# Minibinder variants against a mannose-6-phosphate isomerase domain protein

The target is a bacterial mannose-6-phosphate isomerase type II C-terminal domain-containing protein.

Target sequence: MTHTLNREKVDRPWGSYESIGMGPGFQVKHIVVKPGASLSLQLHHHRSEHWVVVKGKAQIIVGHNTINLSVNESVYIAKETKHRLSNPEAVDLEIIEVQIGDYLEEDDIERFEDLYGRV

Starting binder sequence: GMNPDDEAFLRRMYREAQTADAEELERLYPEYRRFRRENQERYADRARRAETDGDPRERREASDAYYKFLTLSDLANEAIMTRFAELAAQ

Backbone model:
């Protein structure tokens, strides 16, 4: 177990995420999104992301594009790009997220949900 | 900004889903899906065109309208899916 995964599952109202691998300049997360749930609209200043759908179907916002992905399909999200992960279906969505960048801490996030009418 | 009729529609979907019975929910979901499919690309197209427009106000307004449409749409979908799950657990 010399490459022990620093696995810490984090529960959120929309589902959960868990880091399943990391090294210099990258981190890999398994993300589970409950039926109908969405993550916040967000961006990151120091990392880009690749998302691959491994179970279910995703509706994904990248900049001003809406992208629907099924199992085995993927999307690239550049740094500084607003994006949102949504599960429009009645079953769990699971994706693998690969983060690439020079600063991968959880505080590298800007959220926009409250600006667009959640109240 | 976002068309007020579109906003009212999505907020209605959200509100009605909260207390819908199974029959009502089966009507609401296709109506919401059709509405979103029919309107989403118009908001996206406006926002994308404004990215290359020289008018900063239109860039901001088009982008805000698109994200508001998406946020309200996702909230409606979440309410509908949550309600389906609640009814299935009964």

All structures and effects described here come from computational predictions of the binding interface, not from measurements.

## Around the target's His64 and Arg118

Round 1 swaps the binder's glutamate 51 to phenylalanine and glutamate 78 to glycine. Glu51 hydrogen-bonds to target His64, while Glu78 lies against target Gly36 and forms a salt bridge with target Arg118. The variant is expected to be a much weaker binder than the start. It has no reliable modelled pose, and losing either acidic contact could be responsible.

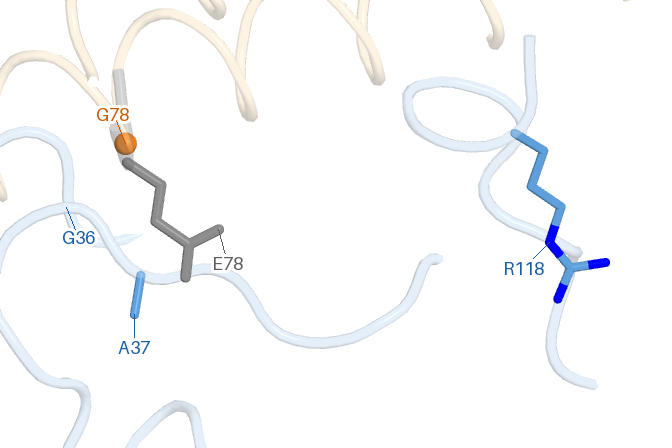
Glutamate 78 to glycine near target Gly36 and Arg118, with the old side chain gray, the new one orange and target residues blue. Each close-up shows one of several predicted models, with close polar atoms joined by dashes; the description keeps to bonds found in a majority of the models.

Round 2 changes arginine 48 to threonine, tyrosine 67 to methionine, leucine 72 to glutamine and methionine 81 to tyrosine. Arg48 hydrogen-bonds to target His64 and Asn65, and Tyr67 nestles among target Leu41, His64, Lys82 and Tyr116. Leu72 only grazes the target, while Met81 meets its Pro35, Gly36 and Ala90. The set is predicted to be very harmful. The binder cannot be placed with confidence; losing the well-surrounded Tyr67 ring is one plausible cause.

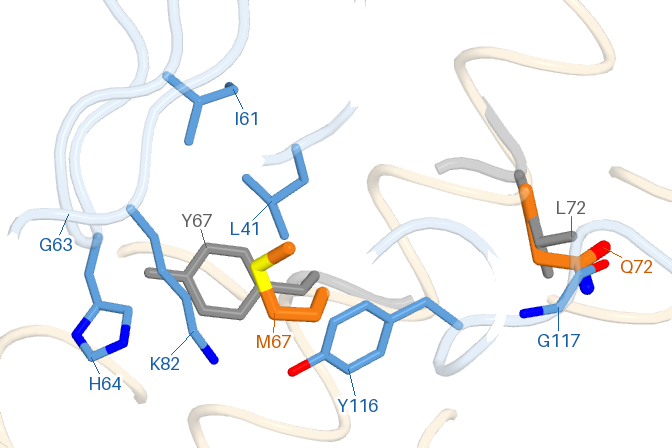
Tyrosine 67 to methionine and leucine 72 to glutamine, overlaid on the earlier pose near target Leu41, His64, Lys82 and Tyr116.

Round 3 swaps aspartate 64 to phenylalanine and glutamate 78 to serine. The binder's Asp64 hydrogen-bonds to target Tyr116, and Glu78 pairs with target Arg118. A weaker binder is expected. Its pose is uncertain, though neither new side chain can supply the negative charge it replaces.

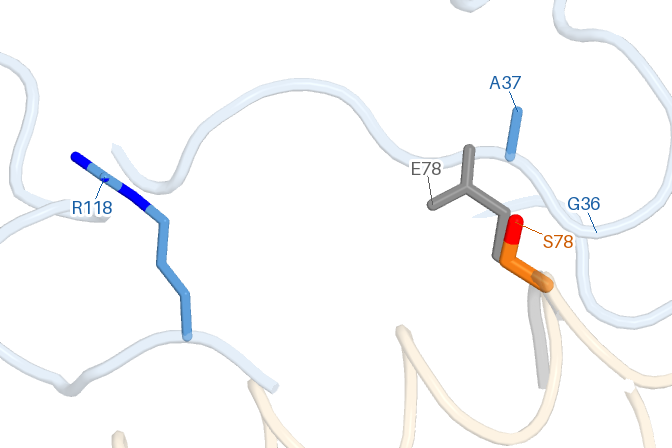
Glutamate 78 to serine beside target Gly36, Ala37 and Arg118.

## The target's Ile61 to Thr66 stretch and C-terminal tail

Round 4 changes arginine 11 to lysine and tyrosine 66 to asparagine. Arg11 brushes the target's tail, while Tyr66 rests on target Ile61 and His64 and hydrogen-bonds to target Thr66. The pair is predicted to be harmless but no improvement, so the start remains the running best. Lys11 makes no lasting contact, and Asn66 hardly reaches His64. A new hydrogen bond from binder Tyr67 to His64 may partly offset the losses.

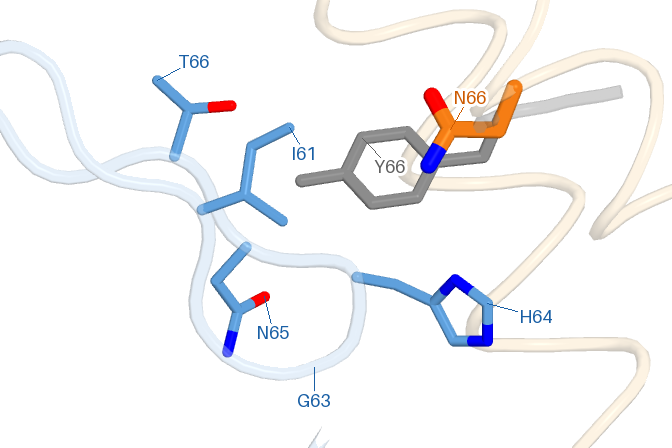
Tyrosine 66 to asparagine beside target Ile61, His64 and Thr66.

Round 5 combines the same tyrosine 66 to asparagine with leucine 75 to threonine. Leu75 lies against target Arg118. Predicted binding is again about level, and neither swap is kept. Thr75 still meets Arg118, and binder Tyr67 again gains its bond to target His64. These two rounds suggest that Tyr66 contributes little overall, despite its contacts.

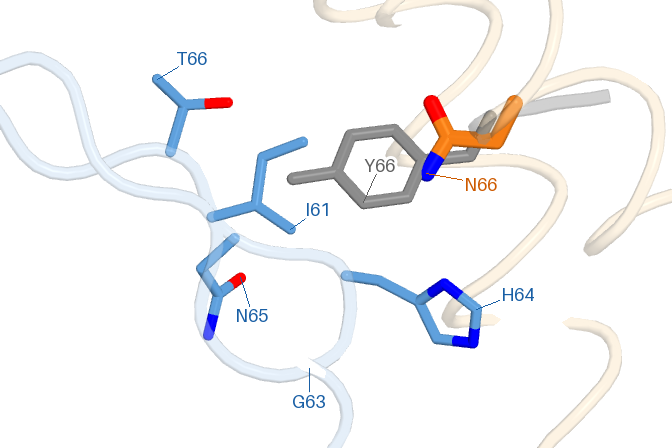
Tyrosine 66 to asparagine facing target Ile61 and the Gly63 to Thr66 segment.

Round 6 swaps alanine 44 to serine and tyrosine 66 to phenylalanine. Ala44 skims target His64, and the Tyr66 ring covers target Ile61 and His64. This variant is expected to be a much stronger binder and becomes the running best. Ser44 hydrogen-bonds to the His64 backbone, while Phe66 keeps the ring contacts without the bond to target Thr66. The pose shifts, and binder Arg33 reaches the backbone of target Pro88. The added serine bond, a ring with no hydroxyl to accommodate, or both may explain the gain.

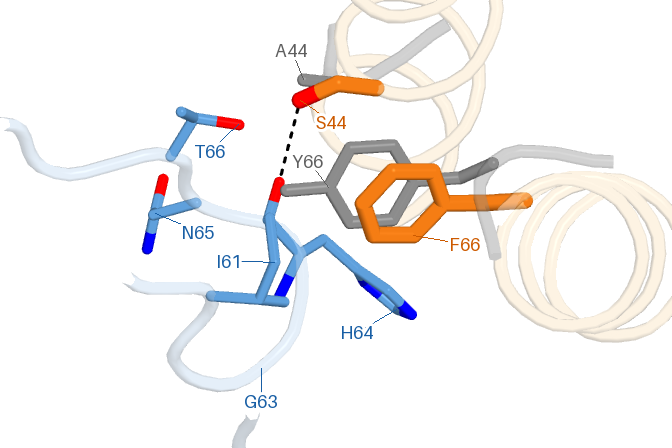
Tyrosine 66 to phenylalanine and alanine 44 to serine around target Ile61, His64 and Thr66.

With Ser44 and Phe66 carried forward, round 7 changes alanine 47 to threonine and serine 63 to glutamine. Both old residues sit against target His64, and Ser63 also hydrogen-bonds to it. The swaps are predicted to be very harmful. No dependable pose emerges, but both replacements are larger and may crowd the histidine.

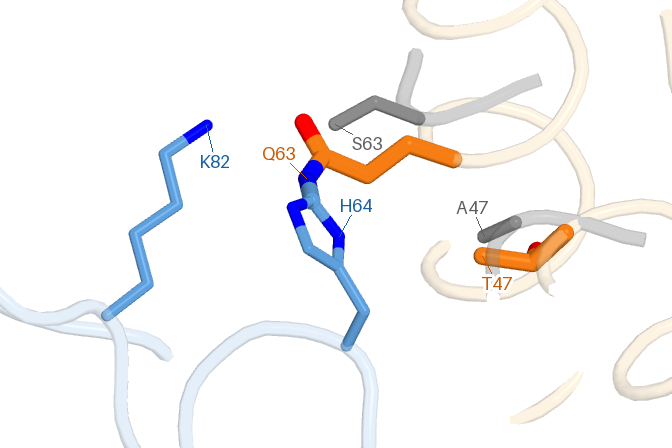
Serine 63 to glutamine and alanine 47 to threonine near target His64 and Lys82.

Round 8 swaps glutamate 51 to serine and aspartate 64 to valine. These binder acids hydrogen-bond to target His64 and Tyr116, respectively. A far weaker binder is expected, and its placement is unresolved. Serine may be too short to reach His64, and valine has no polar group to offer Tyr116. As in rounds 1 and 3, neither position is tested alone.

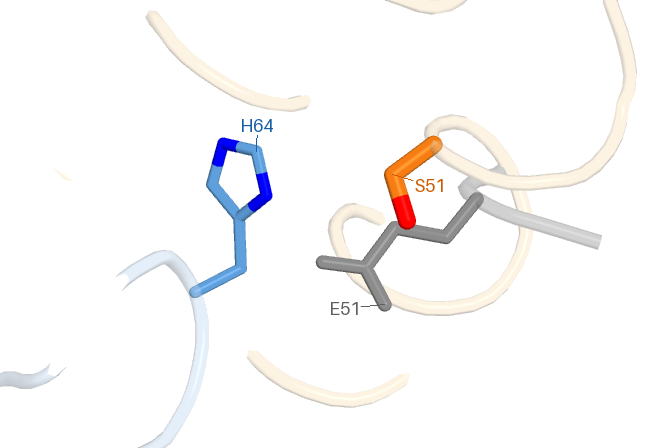
Glutamate 51 to serine next to target His64.

Round 9 changes tyrosine 14 to valine and arginine 48 to serine. Tyr14 leans on target Val119, and Arg48 lies along target His64 and Asn65. The combination is predicted to be strongly harmful. Ser48 bonds to the His64 backbone, but Val14 has no stable contact, and binder Asp64 and Tyr67 lose interactions with target Tyr116. The shorter side chains probably give up more packing than a hydrogen bond repays.

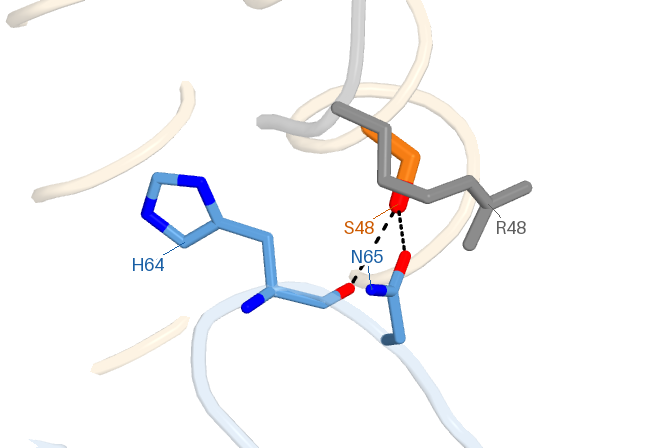
Arginine 48 to serine beside target His64 and Asn65.

Round 10 swaps phenylalanine 66 to valine and leucine 75 to glutamine. Phe66 spans target Ile61 and His64, while Leu75 now touches target Glu113 and Gly117. The result is expected to be a much weaker binder. In a shifted pose, Val66 retains only His64, Gln75 bonds to the backbone of target Val119, and binder Arg11 and Arg33 lose bonds to the target backbone. Since asparagine is tolerated at position 66 in the starting design, ring loss alone may not explain this.

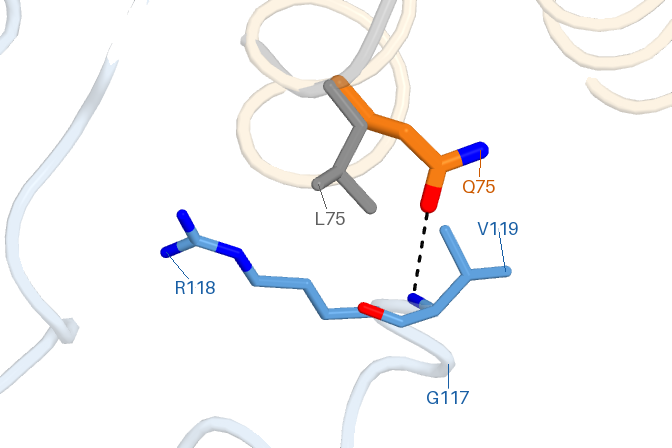
Leucine 75 to glutamine near target Gly117, Arg118 and Val119, with the old binder overlaid on the new pose.

Round 11 changes tyrosine 14 to glycine, arginine 48 to lysine, phenylalanine 66 to tyrosine and tyrosine 67 to leucine. Tyr14 touches target Val119, and the other three all meet target His64, with Tyr67 hydrogen-bonding to it and to the target's Gly63 backbone. Together the swaps are predicted to be very harmful. There is no trustworthy pose to inspect, though leucine cannot make those side-chain bonds and glycine may loosen the first helix.

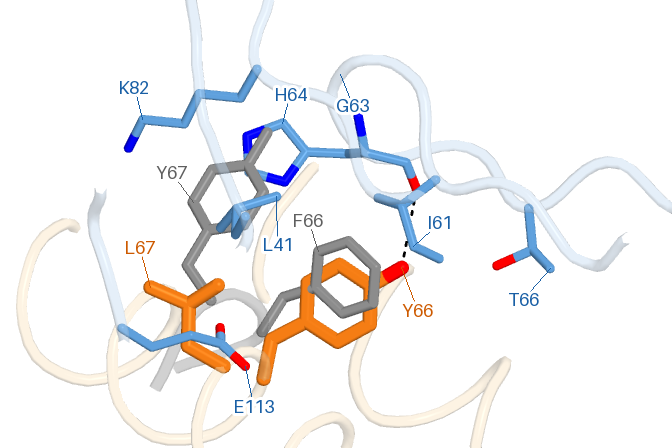
Tyrosine 67 to leucine and phenylalanine 66 to tyrosine among target Leu41, Ile61, Gly63 and His64.

## The target's Gly36 loop, Gln59 strand and Glu113 helix

Round 12 swaps tyrosine 29 to phenylalanine, glutamine 40 to threonine, arginine 48 to glutamine and threonine 71 to glycine. Tyr29 grazes target Gly36, and Gln40 hydrogen-bonds to target Gln59. Arg48 lies on target His64 and Asn65, and Thr71 on target Glu113 and Tyr116. A much stronger binder is expected, and all four swaps enter the running best. Phe29 settles against Gly36 and Gln48 keeps the arginine's partners, while Thr40 and Gly71 make only slight contact. Binder Arg11 trades its backbone bond at target Arg118 for bonds at Tyr116 and Gly117. Better seating of the target's tail may contribute, but no single swap can be credited.

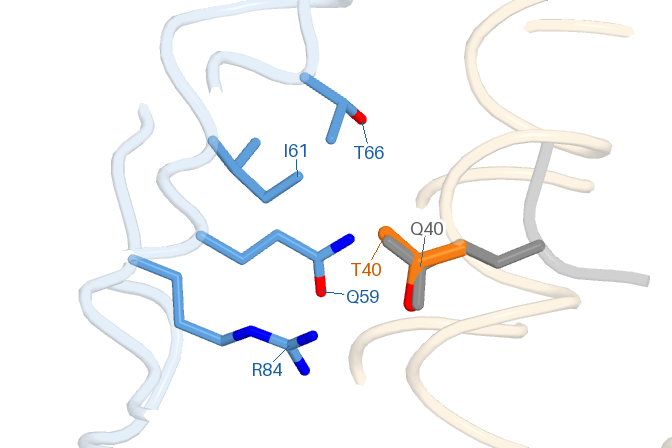
Glutamine 40 to threonine near target Gln59, Ile61, Thr66 and Arg84.

Round 13 changes arginine 15 to leucine and glutamate 78 to isoleucine. Arg15 touches target Val119, and Glu78 pairs with target Arg118 while sitting near the like-charged target Glu113. The swaps are predicted to be highly harmful. Leu15 has no steady partner, Ile78 rests on Glu113, and binder Arg11 and Tyr14 lose contacts with the tail. Losing the salt bridge and tail contacts seems to outweigh any relief from charge repulsion.

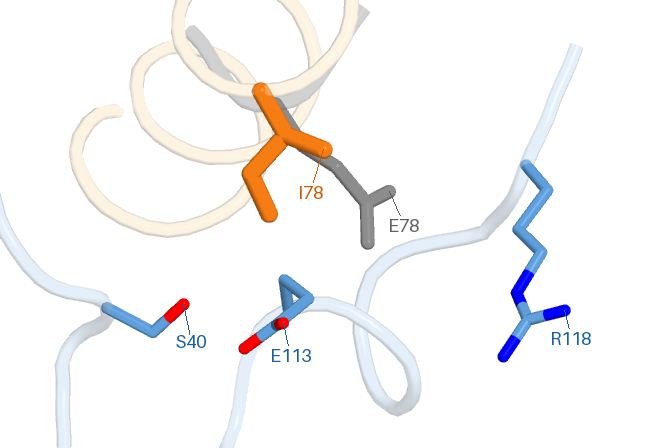
Glutamate 78 to isoleucine near target Ser40, Glu113 and Arg118.

Round 14 swaps arginine 36 to isoleucine and glycine 71 to valine. Arg36 bonds to the backbone of target Gly36 but lies near the positive target Arg84, and Gly71 scarcely meets target Glu113 and Tyr116. The pair is predicted to be harmless, with no gain, and is not kept. Ile36 makes no consistent contact, while Val71 fits against target Phe112, Glu113 and Tyr116. That packing may be offset by tail contacts lost from binder Arg11 and Arg15.

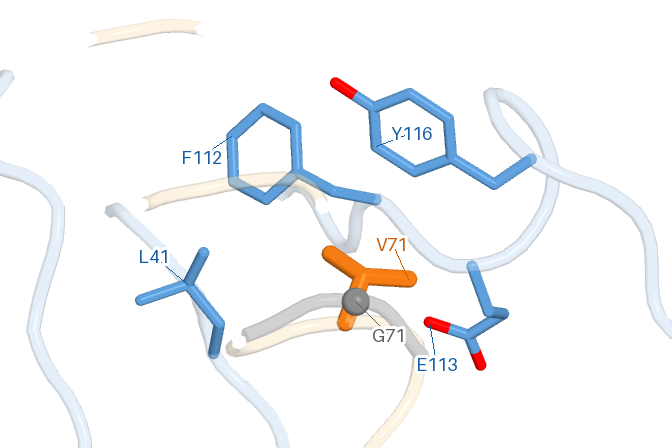
Glycine 71 to valine beside target Leu41, Phe112, Glu113 and Tyr116.

Round 15 changes phenylalanine 29 to leucine, arginine 33 to alanine, phenylalanine 66 to proline and lysine 68 to isoleucine. Phe29 and Arg33 meet target Gly36, and Arg33 also bonds to the backbone of target Pro88 and Glu89. Phe66 covers target Ile61 and His64, and Lys68 touches target Tyr116. The variant is expected to be a far weaker binder, with no convincing pose. Proline may disrupt the third helix, and alanine cannot replace the arginine's bonds.

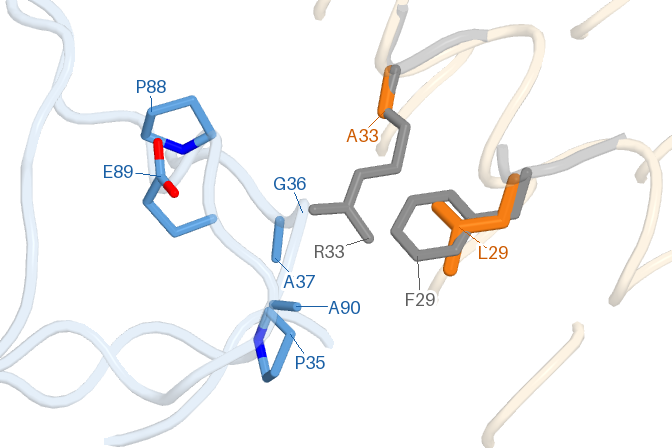
Arginine 33 to alanine and phenylalanine 29 to leucine, overlaid on the earlier pose near target Gly36, Pro88 and Glu89.

Round 16 swaps arginine 36 to isoleucine and threonine 40 to leucine. Arg36 bonds to target Gly36 near target Arg84, while Thr40 only skims target Gln59, Ile61, Thr66 and Arg84. The pair is predicted to be helpful and joins the running best. Ile36 again lacks a steady contact, but Leu40 presses against Gln59 and Ile61. Binder Leu70 gains contact with Arg84 and binder Asn77 with the Gly36 loop, although binder Glu41 and Ser44 lose some interactions. Because Ile36 brings no net gain with its round 14 partner, leucine's longer nonpolar reach is the likelier cause, though it is not tested alone.

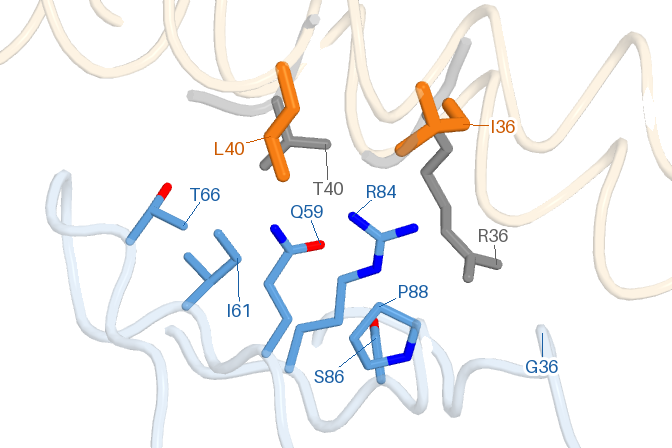
Threonine 40 to leucine and arginine 36 to isoleucine near target Gly36, Gln59, Ile61 and Arg84.

## The whole interface

The round 16 design is the best overall and is expected to be a much stronger binder than the start. It carries Phe29, Ile36, Leu40, Ser44, Gln48, Phe66 and Gly71, and its interface is predicted with confidence.

Final binder sequence: GMNPDDEAFLRRMYREAQTADAEELERLFPEYRRFIRENLERYSDRAQRAETDGDPRERREASDAFYKFLGLSDLANEAIMTRFAELAAQ

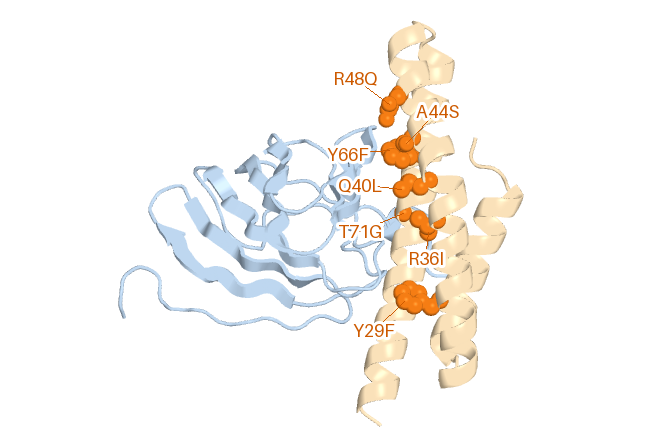
The final complex, with the target pale blue, the binder pale orange and side chains that differ from the start as orange spheres.

The predictions favor a close enclosure of target His64, built from small binder residues at 47 and 63, hydrogen-bonding Gln48 and Glu51, and aromatic Phe66 and Tyr67. Alongside it, they favor nonpolar Leu40 over target Gln59 and Ile61, and small, polar Ser44, which now bonds to target Thr66.

At the target's tail, the favored binder keeps the long side chains of Arg11, Tyr14 and Arg15, plus an acid at 78 to pair with target Arg118. Binder Phe29, Arg33 and Asn77 hold the target's Gly36 loop, and binder Asp74 pairs with target Arg84, although positions 74 and 77 are never varied. Binder positions 36 and 71 appear more forgiving.

Since every round combines swaps, the cautions are inferences too. The predictions favor avoiding extra bulk at binder positions 47 and 63, proline within the contact helix, loss of the tyrosines at 14 and 67, and removal of the acids at 51, 64 and 78.